The target is a bacterial YCII-related domain-containing protein.

Target sequence: MFVILLHYLKPIEEVERIVVPHRAYLDQLYKDGVLLASGPQIPRTGGVLLAKGMDKEVLWELLHKDPFYTEGIADYKLIEFDPIKYNAVLKDIL

Starting antibody Fv, with VH and VL each numbered sequentially: VH: EVQLQESGPSLVKPSQTLSLTCSVTGDSVTRNFWSWIRKFPGNKLEYMGYIYDKGKTFYHPSLKSRISITRDTSKNQYYLQLNSVTTEDTATYYCASILDGVWGAGTTVTVSS VL: DIVLTQSPATLSVTPGDSVSLSCRASQSVKFLLHWYQQKSHESPRLLIKYATTLDSGIPSRFSGSGSGTDFTLSINSVETEDFGMYFCQQAFTKNKTFGGGTKLEIK

Structure prediction before any mutation:
Amino acid sequence: MFVILLHYLKPIEEVERIVVPHRAYLDQLYKDGVLLASGPQIPRTGGVLLAKGMDKEVLWELLHKDPFYTEGIADYKLIEFDPIKYNAVLKDIL
Amino acid sequence: EVQLQESGPSLVKPSQTLSLTCSVTGDSVTRNFWSWIRKFPGNKLEYMGYIYDKGKTFYHPSLKSRISITRDTSKNQYYLQLNSVTTEDTATYYCASILDGVWGAGTTVTVSS
Amino acid sequence: DIVLTQSPATLSVTPGDSVSLSCRASQSVKFLLHWYQQKSHESPRLLIKYATTLDSGIPSRFSGSGSGTDFTLSINSVETEDFGMYFCQQAFTKNKTFGGGTKLEIK
């Protein structure tokens, strides 16, 4: 599984300008079964994406098409972890 | 619009190094995943490897001991080196962008005595 | 390595026919499968990305379906310009692989 941390590099006004196409791109990743959950950080200095297990470099390829990446809105940090413990409701997702 | 063009020799002798250049226009060689792909006689395609980010590479496991992919950001070019070629390396070689799915025109390389 | 098996190897049709090309993966690649067209003396052209999404500028007579291990490229009413080679490619692993191709030829 992956936790993907987005850190905003631009003012909130620029973030708001691109957030609609960014969320549209994430909708495609949800449909493709890549993302499990996503949302803004609290406080809103960036975002968090939760992704299924896949090749890390392939996930990084997909993230290059995100409007937040192509417009220079955010920096991305990918944290891969092995979910050795999880709630039973996640059994078939992992 | 991204465009790619291969250049290099059409004939290489066995045991020599095959060296090819890909010239990129419409994007920076630092912003994409830049690949080399080859098509053998009989229409078999092989993904050879790619260069991305700050010069990270991936190489096909069967080629890992012989292949090198490098780039020159000032010329906006990236390169293939394939060492110790044999007649089985005869193919059409393509450069391609992974993110756009755009390919160059290809260059046919024959490995022969 | 993930093996992609394309069938049939050759498909002979008359313009106006509708056809389906098969690509089967040796293990699940989820939706990370692309389809390319290559005509004689041309570079490959991306048709379908992520199993079902038409690339920009591709005619709507092309469509992709499937997920996991079984994928289909469909051409509704083949035109004369559609004859050539068709390849599937998986992008689920770093070691990306192609199918052996299907030749679409005029009957």

All structures and binding effects described here were predicted by computation, and none should be taken as an experimental result.

## Round 1: VH N32G

The first mutation, VH N32G, removed the side chain of a CDR-H1 asparagine that had no consistent contact with the target. Predicted affinity stayed about the same, and the starting design remained the reference, the best design so far against which each new variant was compared. The glycine only grazed target H64. With little interaction to lose in this pose, the asparagine was apparently dispensable.

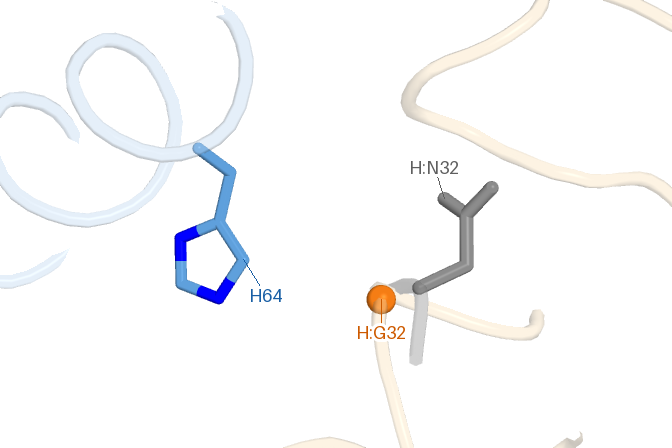
VH N32G near target H64, with the old side chain in gray, the new residue in orange and the target in blue. These views use one predicted model apiece and draw its polar contacts as dashes; the text follows the consensus of the predictions, so the two can differ.

## Round 2: VL A91F + K94N

VL A91F + K94N changed two positions in CDR-L3. VL A91 had only brushed target V58, while VL K94 had packed against target D55 and E57. The pair came out ahead in the prediction and became the reference.

VL F91 lightly touched target V58 and L62, and VL N94 had faint contact with target D55, E57 and V58. The heavy chain's contacts shifted too. VH N32 gained a hydrogen bond to target H64, VH L99 packed on target L62, and VH D100 formed a salt bridge with target K65. Meanwhile, VH Y52 lost its hydrogen bond to target E57, and VH D53 lost its hold on target W60. A larger hydrophobic residue plausibly suited the nearby valine and leucine, but this round could not separate the effects of the two mutations.

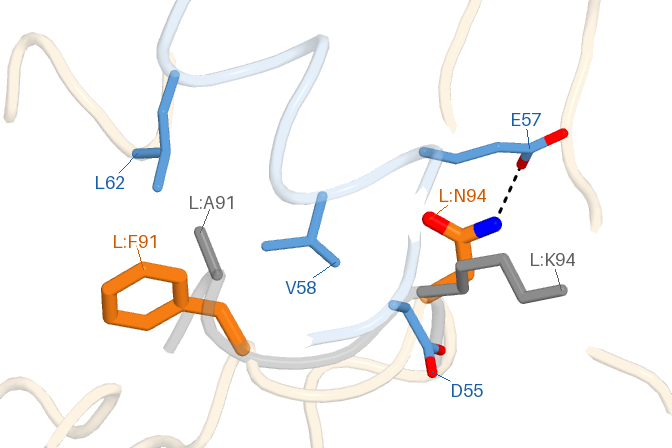
VL A91F + K94N with target D55, E57, V58 and L62.

## Round 3: VH F33I

In CDR-H1, VH F33 lay against target W60, E61 and H64, all on one helix. VH F33I replaced its ring with a branched aliphatic side chain. Predicted affinity decreased sharply, and the phenylalanine was kept. The variant could not be placed on the target with confidence, so its contacts were unknown. Isoleucine is hydrophobic too, but it probably lacked the broad, flat surface needed to cover this patch.

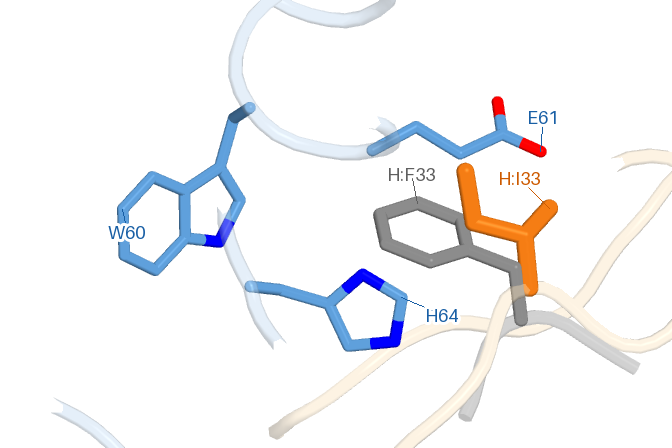
VH F33I laid onto the reference pose, with target W60, E61 and H64.

## Round 4: VL K96S

VL K96S put a short, neutral side chain in place of the CDR-L3 lysine that formed a salt bridge with target E61. The variant came out far behind in the prediction and was dropped. No reliable binding pose emerged. Serine has neither the charge nor the reach of lysine, so it likely left the glutamate without a partner. That is costly within an interface, where a charged group has less access to water.

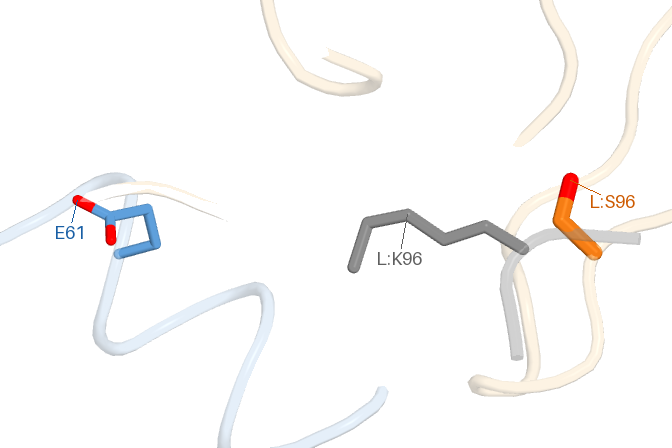
VL K96S with target E61.

## Round 5: VL Y50H

The CDR-L2 tyrosine changed by VL Y50H had been packing against target D32 and L62. The modelled interface improved greatly, and this variant took over as the reference.

VL H50 packed on target Q28 and D32 and made a hydrogen bond to D32, giving up the contact with L62. VL L32 also came to rest against target D32. The likely explanation was that the smaller ring offered a hydrogen-bond donor at a suitable distance from the aspartate. Tyrosine can donate a hydrogen bond as well, but its hydroxyl sits farther from the backbone and had not made one here.

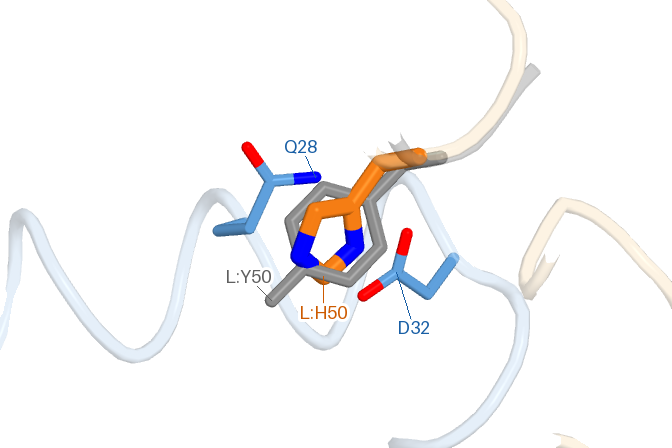
VL Y50H with target Q28 and D32, the earlier binder laid onto the new pose.

## Round 6: VL H50Q

VL H50Q exchanged that histidine, with its packing on target Q28 and its hydrogen bond to target D32, for glutamine. The prediction showed essentially no change, so histidine stayed in the reference. VL Q50 still packed on and hydrogen-bonded to target D32, though it no longer packed on Q28. Glutamine and histidine can place a donor nitrogen at similar distances from the backbone. The tie suggested that pairing with the aspartate mattered more than having a ring.

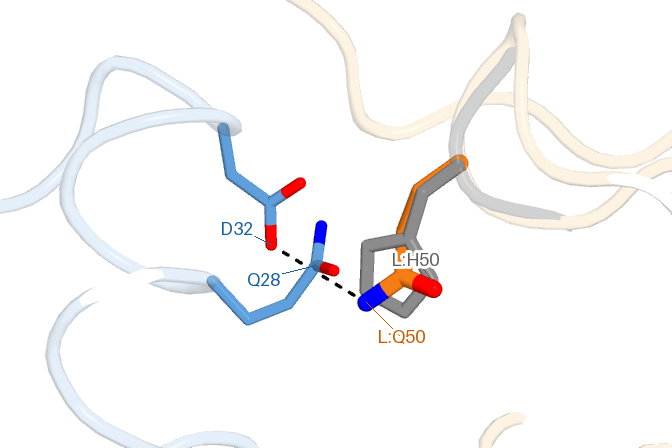
VL H50Q with target Q28 and D32.

## Round 7: VH F33M

By this point VH F33 packed on target E57 as well as W60, E61 and H64. VH F33M substituted a long, unbranched hydrophobic side chain. The modelled interface deteriorated badly, and the reference was unchanged. As with isoleucine, there was no trustworthy pose to inspect. Methionine can adapt to many pockets, but flexibility seemed a poor substitute for a rigid ring lying across the helix.

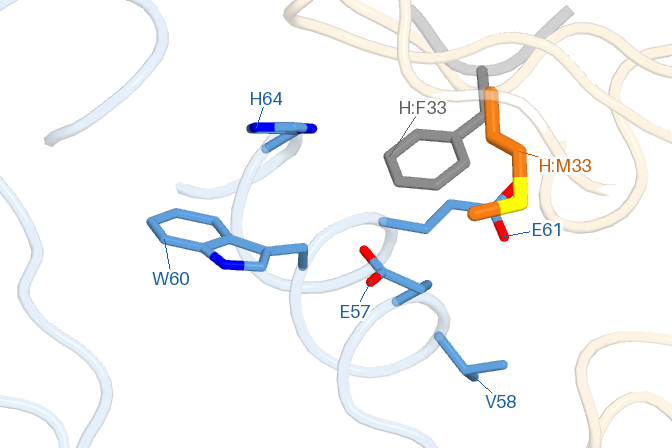
VH F33M with target E57, V58, W60, E61 and H64.

## Round 8: VL K96Q

VL K96Q replaced the lysine paired with target E61 by a residue that is longer than serine and polar, but uncharged. Predicted affinity fell steeply, and the mutation was discarded. The binding pose was again uncertain. An amide can in principle hydrogen-bond to glutamate, so the result suggested that polarity and moderate length could not stand in for a positive charge.

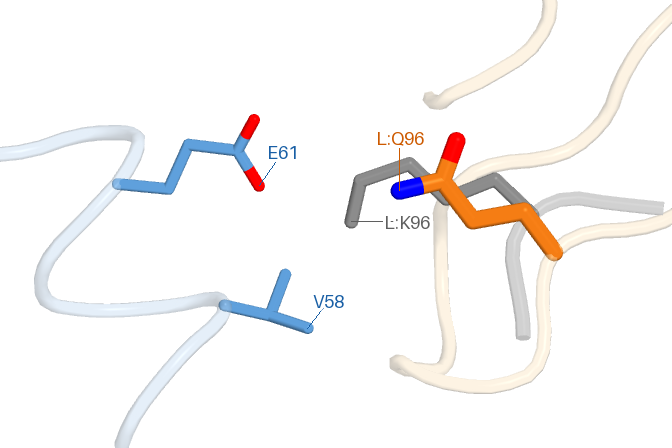
VL K96Q laid onto the reference pose, with target V58 and E61.

## Round 9: VH Y52V

VH Y52, in CDR-H2, packed against target W60 and hydrogen-bonded to it in the current reference. VH Y52V made it small and nonpolar. This design landed far behind in the prediction, so tyrosine was retained.

The valine had no lasting contact with the target. VL N94 also lost hydrogen bonds that it had by then formed with target D55 and E57, and a new salt bridge between VH K56 and target E57 evidently did not compensate. Valine was probably too short to reach the tryptophan, and its side chain could not replace the hydrogen bond.

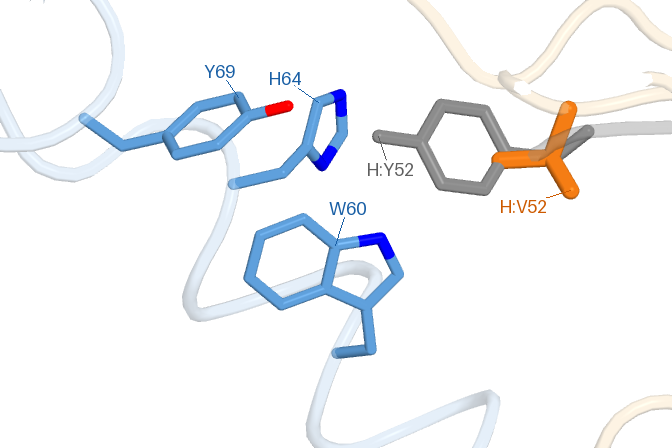
VH Y52V with target W60, H64 and Y69.

## Round 10: VL K96H

With VL K96H, the salt-bridge partner of target E61 became a histidine. The modelled interface deteriorated severely, leaving the reference as it was. This variant also gave no dependable pose. Histidine is shorter than lysine and mostly uncharged near neutral pH. Together with serine and glutamine, it pointed to a need for a full positive charge on a long side chain.

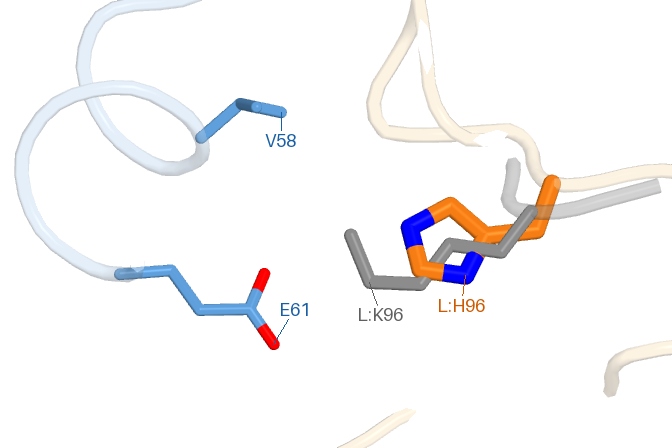
VL K96H laid onto the reference pose, with target V58 and E61.

## Round 11: VL F91Y

VL F91Y added a hydroxyl to the CDR-L3 ring that lightly touched target V58 and L62. Predicted affinity decreased, and phenylalanine remained. VL Y91 packed on target L62, so the contacts alone did not explain the loss. One possibility was that the hydroxyl sat in nonpolar surroundings without a hydrogen-bond partner to repay the cost of leaving water.

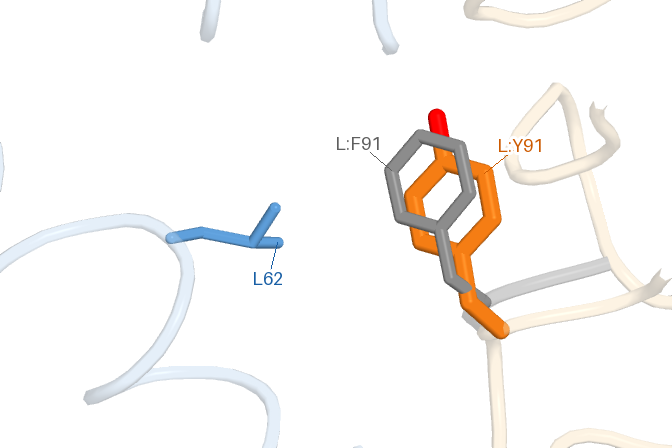
VL F91Y with target L62.

## Round 12: VH F33W

VH F33W kept an aromatic residue at the position contacting target E57, W60, E61 and H64, but enlarged it. The variant came out well behind in the prediction, by a large margin, and was not carried forward. It could not be positioned reliably on the target. Aromatic character alone was apparently insufficient, and the double ring may have been too bulky for the space that phenylalanine filled.

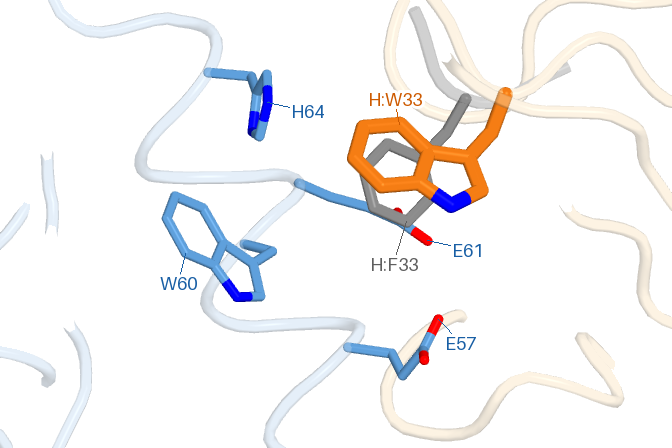
VH F33W with target E57, W60, E61 and H64.

## Round 13: VL F31G

In CDR-L1, VL F31 packed against target D32, and VL F31G removed that side chain entirely. Predicted affinity increased, making this the new reference.

The backbone of VL G31 formed a hydrogen bond with the backbone of target D32. Nearby, VL L32 gained packing on target V34, and VL T53 hydrogen-bonded to target Q28. Removing the ring probably let the loop approach more closely, perhaps helped by glycine's freedom of backbone shape. A side chain can touch the target and still stand in the way of a better arrangement.

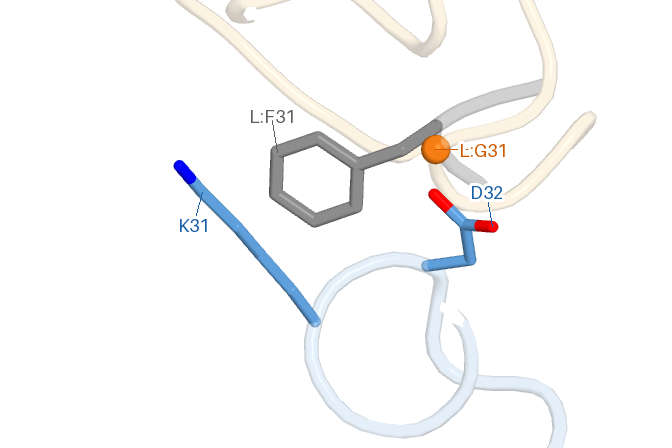
VL F31G with target K31 and D32.

## Round 14: VL N94K

VL N94K restored the starting lysine in CDR-L3. The asparagine had packed on target D55 and made a backbone hydrogen bond with it. The modelled interface improved, and the lysine was carried forward.

VL K94 packed on target D55 and E57 and formed a salt bridge with D55. Target E57 also gained hydrogen bonds from VH Y50 and Y52, along with packing from VH Y50. A long, positive side chain likely suited this acidic patch better than a short, neutral one. The result hinted that VL A91F had driven the gain in round 2, although other mutations had altered the binder since then.

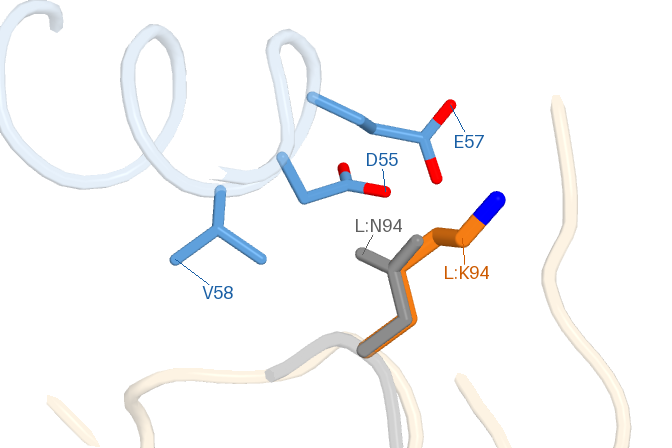
VL N94K with target D55, E57 and V58.

## Round 15: VH F33L

VH F33L placed leucine where phenylalanine packed on target W60, E61 and H64. The variant came out behind in the prediction and was set aside.

The loss was smaller than with the other replacements here, and a pose was obtained, but VH L33 packed only on target E61. VH Y50 moved its hydrogen bond from target E57 to E61, VH Y52 packed on target E61, and VH K56 formed a salt bridge with target E57. The hydrogen bond from VH N32 to target H64 disappeared. Leucine branches at the same carbon as phenylalanine and may have mimicked the base of the ring without spanning the whole patch.

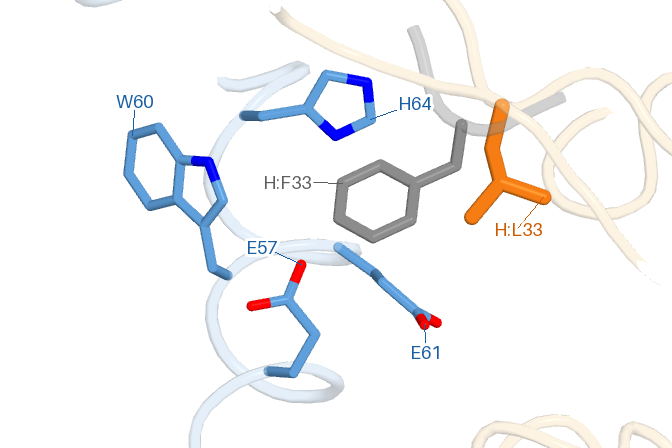
VH F33L with target E57, W60, E61 and H64.

## What the predictions favor

The best design was the round 14 reference, which had a confidently modelled interface and came out far ahead of the start in the prediction. It differed from the start only by VL F31G + Y50H + A91F.

Final sequence: VH: EVQLQESGPSLVKPSQTLSLTCSVTGDSVTRNFWSWIRKFPGNKLEYMGYIYDKGKTFYHPSLKSRISITRDTSKNQYYLQLNSVTTEDTATYYCASILDGVWGAGTTVTVSS VL: DIVLTQSPATLSVTPGDSVSLSCRASQSVKGLLHWYQQKSHESPRLLIKHATTLDSGIPSRFSGSGSGTDFTLSINSVETEDFGMYFCQQFFTKNKTFGGGTKLEIK

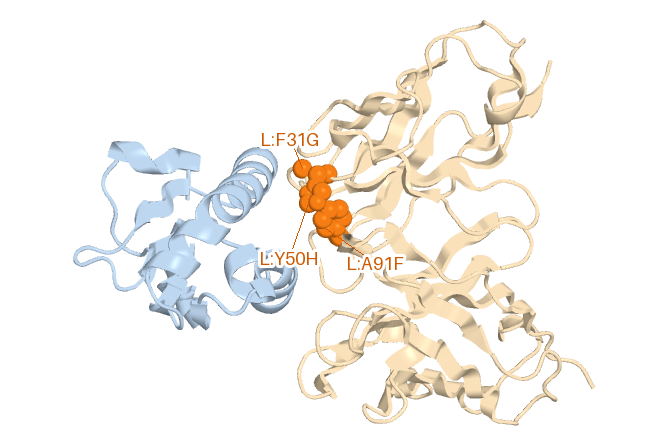
The whole final complex, with the target in pale blue, the binder in pale orange and the positions that differ from the start as orange spheres.

The predictions favored a binder anchored on the target helix running from E57 to K65. VH 33 needed phenylalanine across target W60, E61 and H64, and VL 96 needed lysine opposite target E61. Tyrosine at VH 52 was favored beside target E57 and W60, as was phenylalanine at VL 91 against target L62. VH L99 added packing on this helix and VH D100 paired with target K65, though neither was varied.

Around that core, the predictions favored lysine at VL 94 for target D55 and E57. Near target D32, they preferred a medium-sized hydrogen-bond donor at VL 50, either histidine or glutamine, and glycine at VL 31, where the backbone made the contact.

The changes to avoid, by the same predictions, were aliphatic or larger residues at VH 33, loss of the charge at VL 96 or VL 94, a small nonpolar residue at VH 52, a hydroxyl on the VL 91 ring, and bulky aromatics at VL 31 and VL 50.